Mutations in a nanobody against a Sphingomonas TonB C-terminal domain-containing protein

A tryptophan set in a helix was the most distinctive residue of the site on the target, a TonB C-terminal domain-containing protein from Sphingomonas. The binder was a 113-residue nanobody. All structures and rankings here came from prediction, and nothing was measured.

Target sequence: MDWTTLPDLPYRTAPQMTPAMHDWARGQVRARKCRARRLVDGRPAVRVEVAVLVHSEDGVRATIPRAIGCPSIEQYAAGLVAGFSRNNLTQRTAAPGAAWYRATVTFAWRQ

Starting nanobody: QVQLQESGGGLVQAGGSLRLSCAASGNSVSDYIMGWYRQAPGKEREFVAAIFFPDRTMYADSVKGRFTISRDNAKNTVYLQMNSLKPEDTAVYYCASIDEDYWGQGTQVTVSS

Backbone model:
């Protein structure tokens, strides 16, 4: 998978992250299942890219997280993106068949 | 708006089983990322399990293999099947809509040795 060439997933309405989602990721870092190697607006953060397979007839068929060394956060991000994309894409692919897109989930929290 | 009501808590002997229910009113539970959390006295609330669309599930390490989250869309209800219960599972269990950050009132589970 060449992540640099994937087009962005075209959400109809941009998904909103909730405090519960951020707090869950903080818990994984506190449990030493991941390291927060980023800052977002001065807050510790973990960023996960998720590949999304979108089929012209069926919508979202698969979500596959990019490996970042944090399996629990990777799986959680994939689950979030599946939910965010349900009935929430501006259009299915114009061509018959399936295409891959990239969605990004950023977890950020106050320490 | 979504209202969540937990039920099924109680007193059970170690090694026993309980099934918690979380009935939702308003929107369908299939539209939300649903989860179970628990809080023991004097401790922070901790994650137990989540179910994502369509059926991906995740569990805390402490409950993997013993607890199963599921949902029944026809009844608009999420379940937590708890097997092989231990005294350390004693807590108030909360159902939550993770994507709306909405919480139920909780149900007490007490596991005696």
């Amino acid at each position: 998978m060449d992540w640099t060439t994937l087009p962005d997933l075209p959400y109809r309405t941009a998904p909103q992250m909730t405090p519960a989602m951020h707090d869950w990721a903080r818990g994984q870092v506190r449990a030493r299942k991941c390291r927060a190697r980023r800052l977002v607006d001065g807050r510790p953060a973990v960023r996960v890219e998720v590949a999304v397979l979108v089929h012209s007839e069926d919508g979202v068929r698969a979500t596959i997280p990019r490996a970042i060394g944090c399996p629990s956060i990777e799986q959680y991000a994939a689950g979030l993106v599946a939910g965010f994309s349900r009935n929430n894409l501006t259009q299915r692919t114009a061509a018959p068949g399936a295409a891959w897109y990239r969605a990004t989930v950023t977890f950020a929290w106050r320490q | 708006q979504v209202q969540l009501q937990e039920s099924g808590g109680g007193l059970v002997q170690a090694g026993g089983s309980l099934r918690l229910s979380c009935a939702a009113s308003g929107n369908s539970v299939s539209d939300y990322i649903m989860g179970w959390y628990r809080q023991a006295p004097g401790k922070e609330r901790e994650f137990v399990a989540a179910i994502f669309f369509p059926d991906r599930t995740m569990y805390a390490d402490s409950v993997k293999g013993r607890f199963t989250i599921s949902r029944d869309n026809a009844k608009n209800t999420v379940y937590l099947q708890m097997n092989s219960l231990k005294p350390e599972d004693t807590a108030v269990y909360y159902c939550a809509s993770i994507d709306e950050d909405y919480w139920g009132q909780g149900t007490q589970v007490t596991v005696s040795s």

Numbering is sequential along each chain and follows no antibody scheme. In the starting model, that tryptophan, target W24, lay against binder framework residue F47 and against M58 of CDR2, which also reached target S72, Q75 and Y76. Binder F52 and I33 met the helical surface around target L80, while binder S30, D31 and F53 gathered at the target's loop residue R86. Binder R56 hydrogen-bonded to target T63 and Q75, binder D61 formed a salt bridge with target K33, and binder I98 made a backbone hydrogen bond to target T18. Each variant was made from, and compared with, the best design at that point, called the parent.

1. F52I, in CDR2, ranked far worse than the starting design, which remained the parent. The phenylalanine had rested on target Y76, G79 and L80, whereas the isoleucine variant could not be placed reliably on the target. A glycine leaves an open patch on a helix, and a flat ring probably covered this one better than a shorter, branched side chain could.

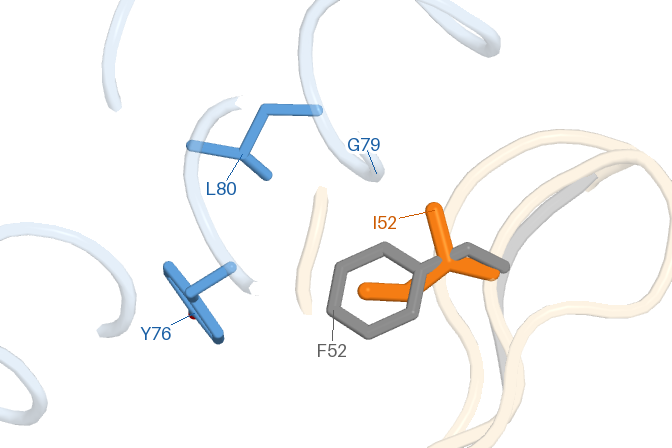
F52I laid onto the parent's pose near target Y76, G79 and L80, with the old side chain gray, the new one orange and target residues blue. Throughout, dashed lines are the polar contacts of just the one model drawn; the discussion ignores those that don't recur across predictions.

2. D31N, in CDR1, ranked better and became the parent. The aspartate had formed a salt bridge with target R86. Asparagine, similar in size but neutral, simply lay against that arginine, and the backbone hydrogen bond from binder S30 to R86 also disappeared. These losses did not explain the gain, though they showed that the salt bridge was dispensable in the model.

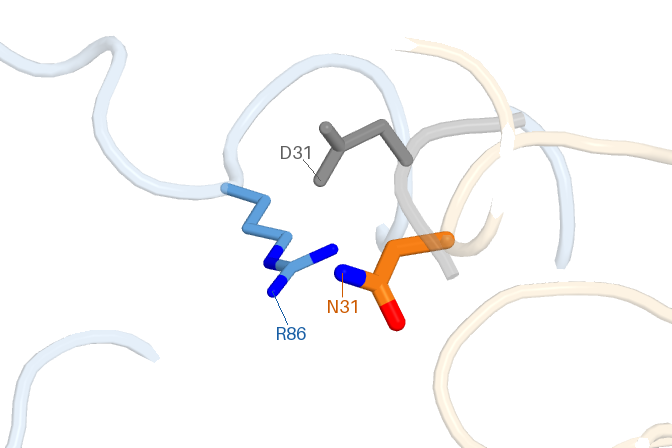
D31N beside target R86.

3. With E100R, in CDR3, the design ranked far better, and the mutation was carried forward alongside D31N. Both glutamate and arginine only grazed target T18. Elsewhere, binder S30 recovered its backbone hydrogen bond to target R86, and framework residue E44 lost a salt bridge with target R30. With so little direct contact at position 100, a longer-range effect of the change in charge was a plausible cause.

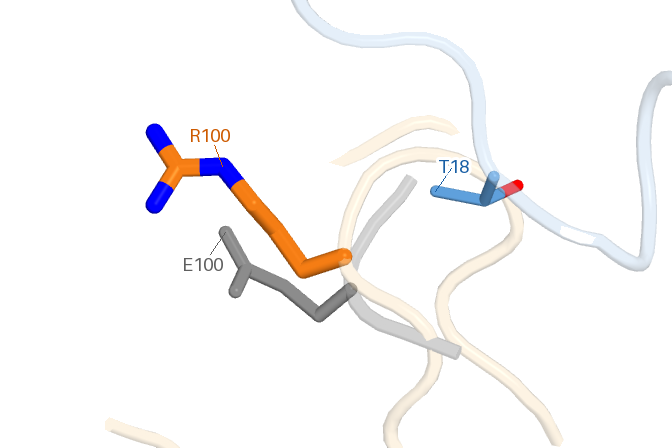
E100R beside target T18.

4. F52S ranked far worse than the new parent and was dropped. The ring's contacts with target Y76, G79 and L80 gave way to a complex with no dependable arrangement. Serine is small and polar, and presumably left the nonpolar face of that helix uncovered.

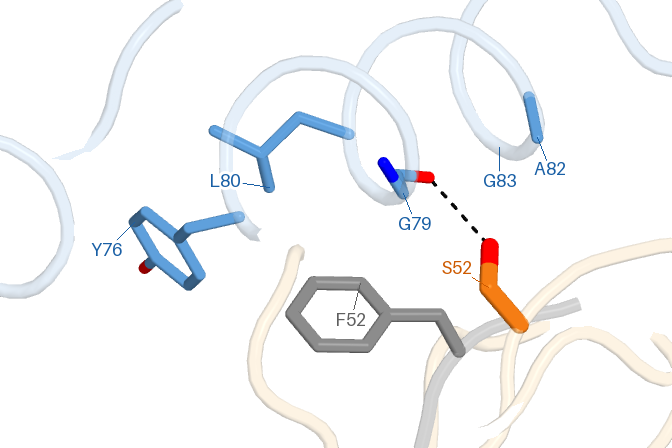
F52S with target Y76, G79, L80, A82 and G83.

5. The CDR3 mutation D99V ranked far worse, leaving the parent unchanged. The aspartate had made only glancing contact with target Q16, T18 and M21. Valine still brushed T18 and M21, and binder D101 gained contact with target P19. Such small shifts did not account for so large a drop. The aspartate may have helped shape the loop, as short polar side chains often do.

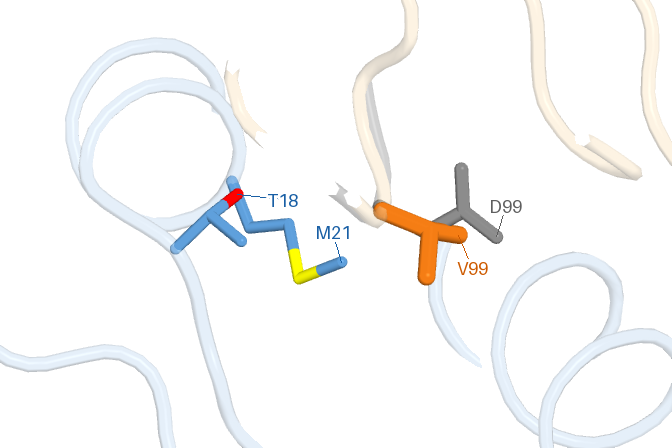
D99V near target T18 and M21.

6. F52I, tried again on the parent carrying D31N/E100R, ranked far worse and was set aside. Where phenylalanine had covered target Y76, G79 and L80, isoleucine once more left the nanobody's position uncertain. The gains in CDR1 and CDR3 had evidently not made the ring replaceable.

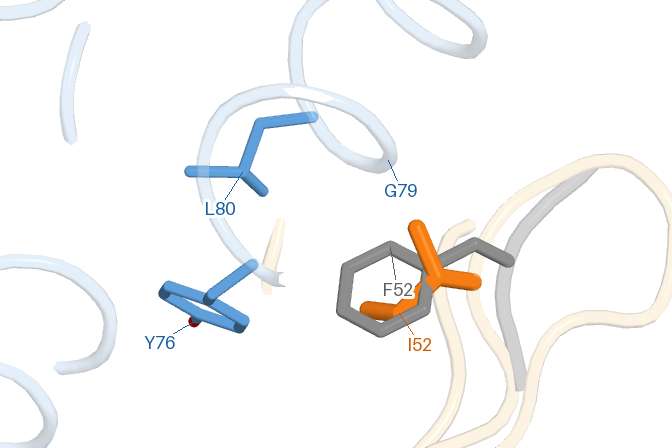
F52I with target Y76, G79 and L80.

7. F52H/D101H, spanning CDR2 and CDR3, ranked far worse and was not kept. In the parent, F52 sat on target Y76, G79 and L80 and D101 lay against target T18, but the variant gave no trustworthy complex. Histidine retains a flat ring, though a smaller and more polar one, which may have suited the helix poorly. The effects of the two mutations could not be separated.

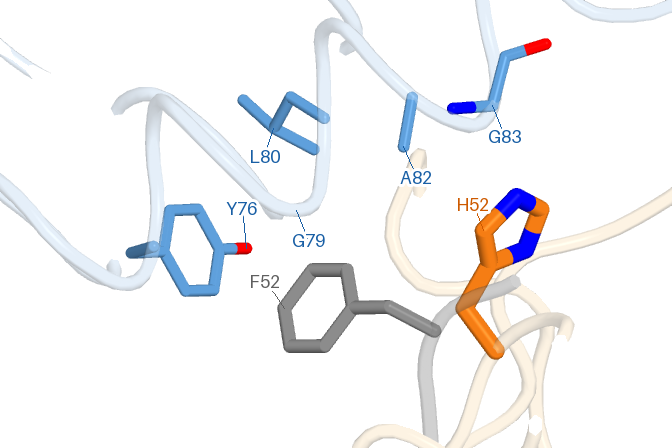
F52H laid onto the parent's pose, with target Y76, G79, L80, A82 and G83.

8. I98M, in CDR3, ranked far worse, so isoleucine stayed. It had made a backbone hydrogen bond to target T18 and nestled against target M21; with methionine, the prediction did not settle on a convincing placement. Both side chains are hydrophobic, which suggested that shape mattered. The stiffer, β-branched isoleucine may have held the backbone in position for its hydrogen bond.

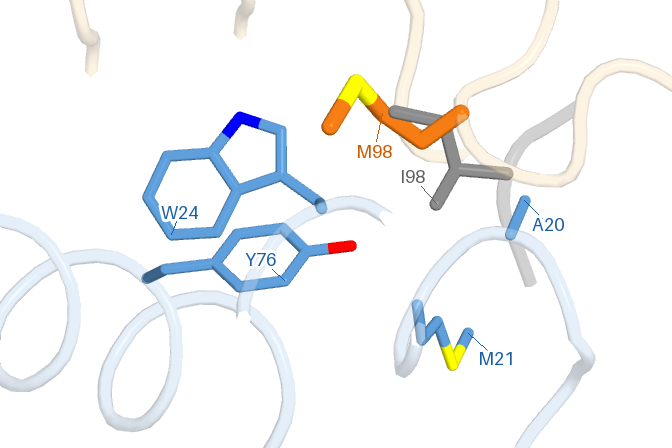
I98M with target A20, M21, W24 and Y76.

9. S30Q, in CDR1, ranked level with the parent and was not adopted. Glutamine made the same backbone hydrogen bond to target R86 as serine had. A bond made through the main chain can survive a change of side chain, which probably explained the tolerance.

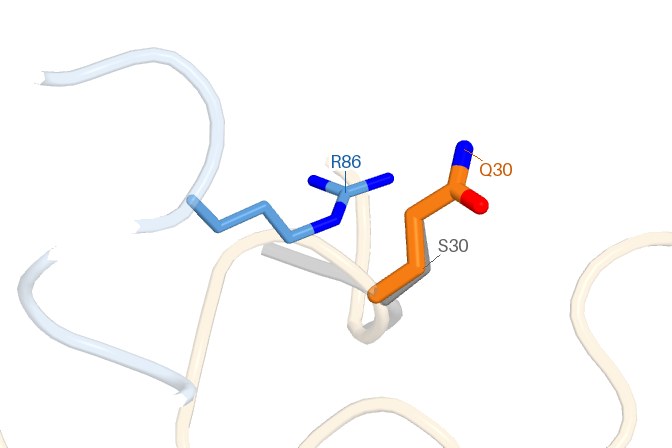
S30Q beside target R86.

10. The ranking stayed about the same with R56W, in CDR2, and the parent was retained. Arginine's hydrogen bond to target Q75 was replaced by tryptophan leaning against the same residue. Binder E44 gained salt bridges with target R26 and R30, and binder F53 reached target G83, while binder M58 lost contact with Q75. The gains and losses may have offset each other; added salt bridges did not guarantee a better design.

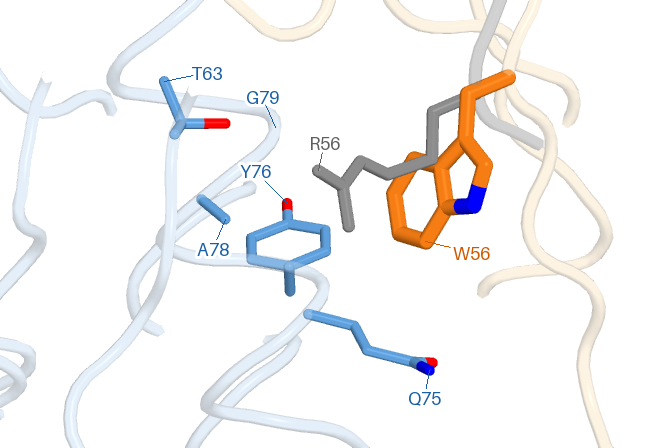
R56W with target T63, Q75, Y76, A78 and G79.

11. D99A ranked far worse and was discarded. Although the aspartate only skimmed target Q16, T18 and M21, trimming it to alanine left the whole binding arrangement in doubt. Together with D99V, this pointed to a role that the target contacts did not reveal, perhaps in supporting the conformation of CDR3.

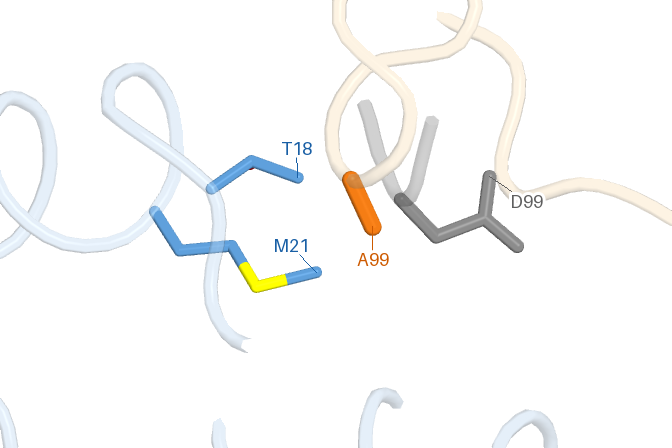
D99A laid onto the parent's pose near target T18 and M21.

12. F53E, in CDR2, ranked worse, and the parent stood. The phenylalanine had lain against target R86, whereas glutamate contacted target A82 and formed no salt bridge with the arginine. Binder I33 gained contact with target G83, and binder R56 moved its hydrogen bond from target Q75 to T63 while also meeting G79. An aromatic face can stack against arginine, and that seemed to serve better here than offering an opposite charge.

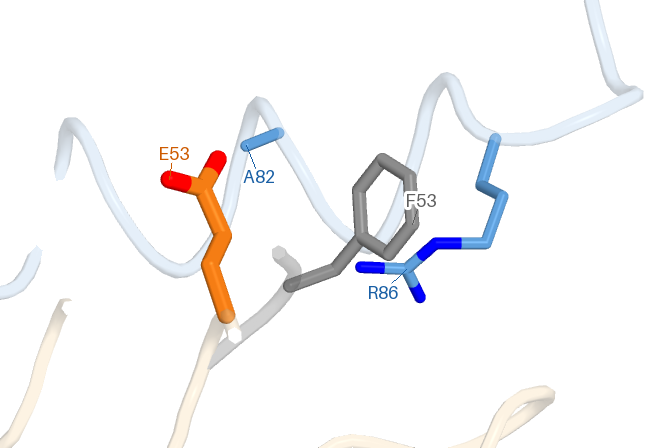
F53E with target A82 and R86.

13. The pair P54K/R100S, in CDR2 and CDR3, ranked far worse and went no further. In the parent, P54 had no consistent contact with the target and R100 only brushed target T18, yet the variant could not be positioned with any certainty. Losing proline may have loosened CDR2, or serine may have suited CDR3 poorly, but neither mutation was tested alone.

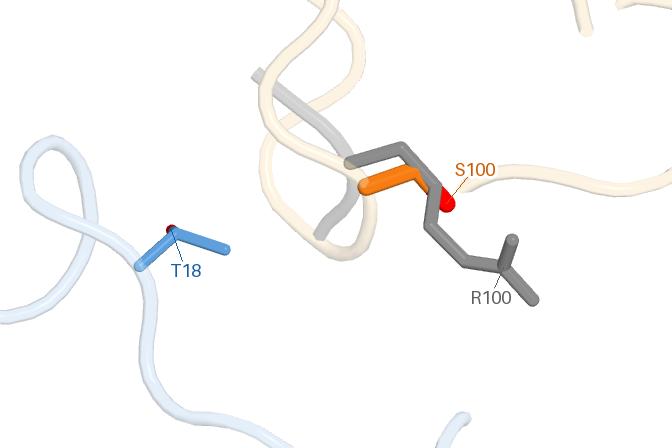
R100S beside target T18.

14. F52A ranked far worse, and phenylalanine was retained. Alanine removed the ring that had spanned target Y76, G79 and L80, and no reliable complex emerged. Since alanine adds neither polarity nor branching, the loss of the ring itself was the simplest explanation, consistent with the isoleucine and serine variants.

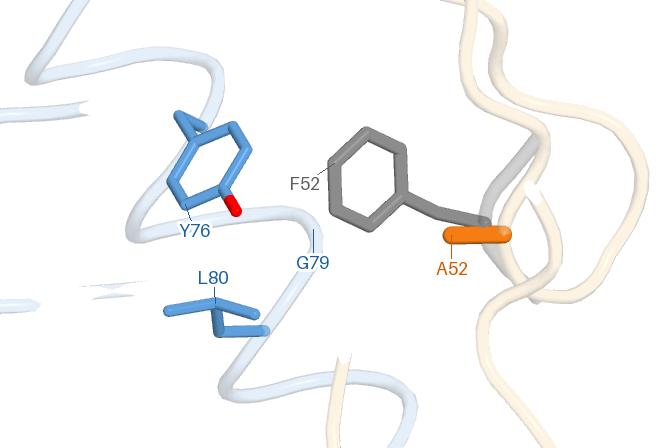
F52A laid onto the parent's pose, with target Y76, G79 and L80.

15. R100Q ranked on a par with the parent, which kept its arginine. Glutamine, like arginine, made only marginal contact with target T18. That a neutral residue did about as well suggested that the earlier gain from E100R came more from removing the negative charge than from adding a positive one.

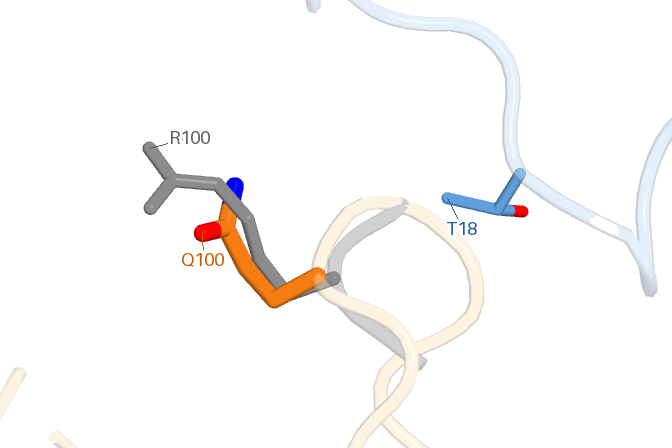
R100Q beside target T18.

16. R56K/D99E, in CDR2 and CDR3, ranked far worse and was rejected. Lysine touched target Q75 without arginine's hydrogen bond, and glutamate kept faint contact with target T18 and M21 but not Q16. Binder E44 gained a salt bridge with target R30, and binder D101 met target P19. Both mutations preserved charge, so side-chain geometry probably mattered. Earlier results at these positions made D99E the likelier cause, although this variant did not isolate it.

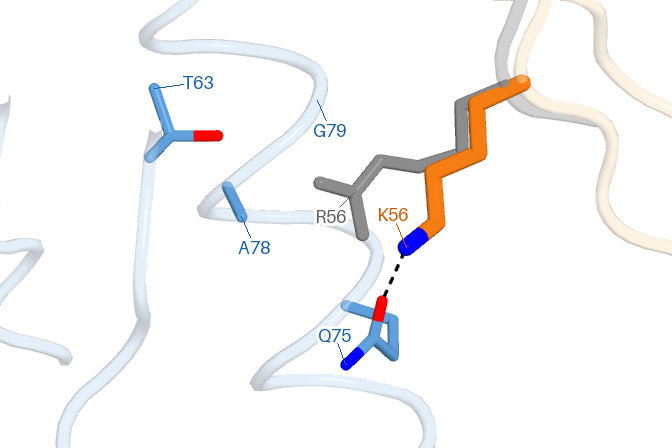
R56K with target T63, Q75, A78 and G79.

17. S30D/I33A, both in CDR1, ranked better and became the parent. Position 30 lost its backbone hydrogen bond to target R86 and had no lasting contact with the target, while A33 only just reached target L80, against which isoleucine had rested. In exchange, binder Y32 settled against target G83 and R86, and binder D101 gained contact with target P19. CDR1 may have shifted to bring its tyrosine into the interface, but neither mutation could be credited alone.

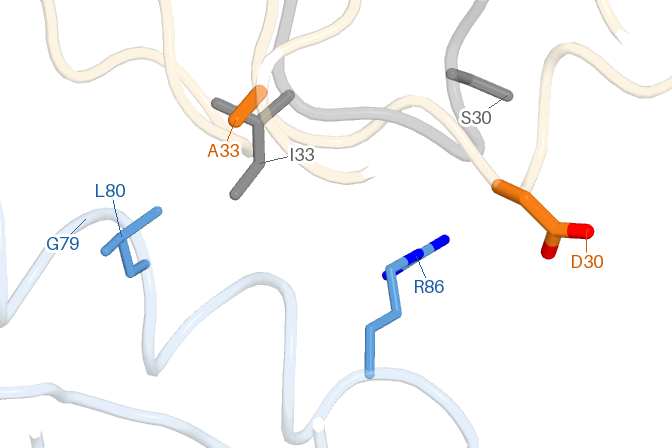
S30D/I33A with target G79, L80 and R86.

18. On this parent, F52E ranked far worse and was not carried forward. Phenylalanine had still covered target Y76, G79 and L80, and the glutamate variant had no well-defined placement. Besides removing the ring, the mutation offered a charged group to a largely nonpolar patch, where shedding its water would be expected to be costly.

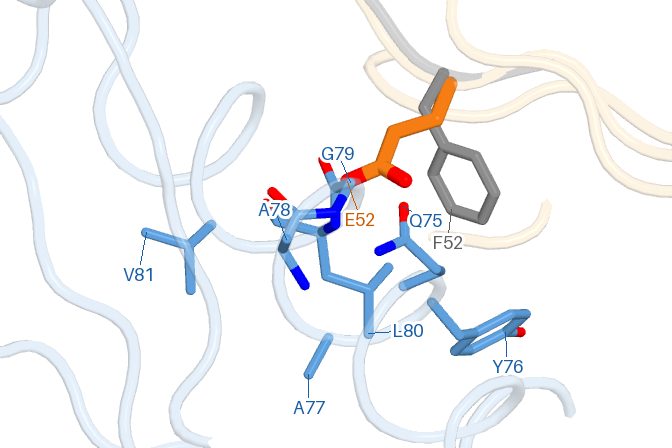
F52E laid onto the parent's pose, with target Q75, Y76, A77, A78, G79, L80 and V81.

19. F53Q ranked far worse, so the parent was kept. In place of the ring's contact with target R86, glutamine only skimmed target A82, G83 and R86. Binder Y32 lost its contacts with G83 and R86, and binder D101 parted from target P19. A new salt bridge between binder D30 and target R86 did not make up the difference. As with F53E, a flexible polar side chain appeared to be a poor substitute for the ring.

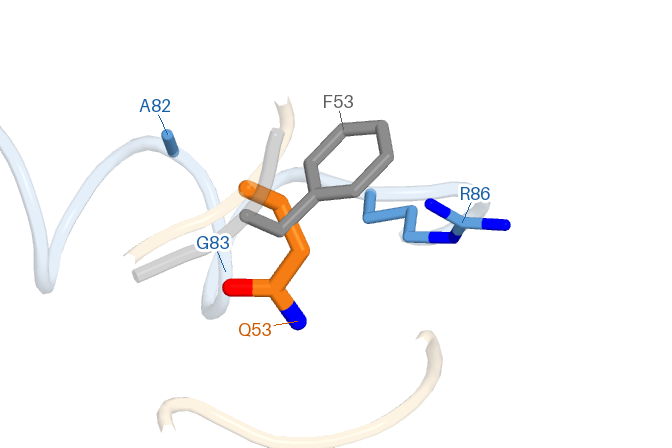
F53Q with target A82, G83 and R86.

The best design overall was variant 17, carrying S30D/D31N/I33A/E100R. It ranked far better than the starting nanobody, and its interface was predicted with confidence.

Final nanobody: QVQLQESGGGLVQAGGSLRLSCAASGNSVDNYAMGWYRQAPGKEREFVAAIFFPDRTMYADSVKGRFTISRDNAKNTVYLQMNSLKPEDTAVYYCASIDRDYWGQGTQVTVSS

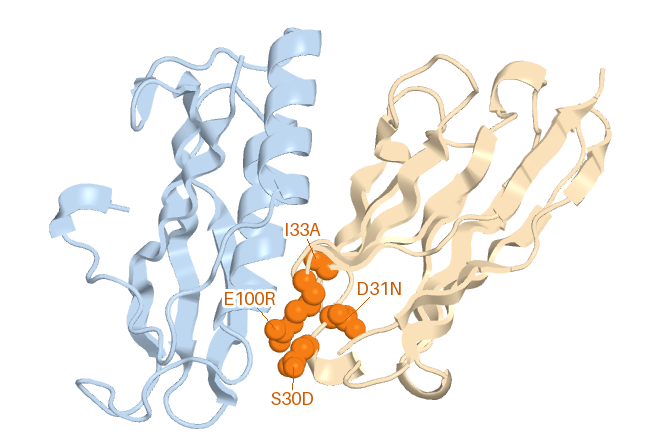
The whole final complex, with the target pale blue, the binder pale orange and the side chains that differ from the start as orange spheres.

Against this target, the predictions favored aromatic residues on the helical surface and at the arginine beyond it. Binder F52 covered target Y76, G79 and L80, while binder F53 and Y32 both met target R86. In CDR3, they favored isoleucine at 98, against target T18 and M21, aspartate at 99 despite its slight contact, and arginine or glutamine over glutamate at 100. In CDR1, they preferred asparagine to aspartate at 31, and D30 with A33 as a pair. Position 56 accepted either arginine or tryptophan beside target Q75.

The final model also placed binder F47 and M58 against target W24, with salt bridges from binder E44 and D61 to target R30 and K33, respectively, although these positions were never varied. The changes to avoid, by these predictions, were replacing F52 with a small, branched or charged residue, putting a flexible polar side chain at 53, and disturbing I98 or D99. Salt bridges to target R86 were a poor guide to rank, and the better designs met that arginine with aromatic rings.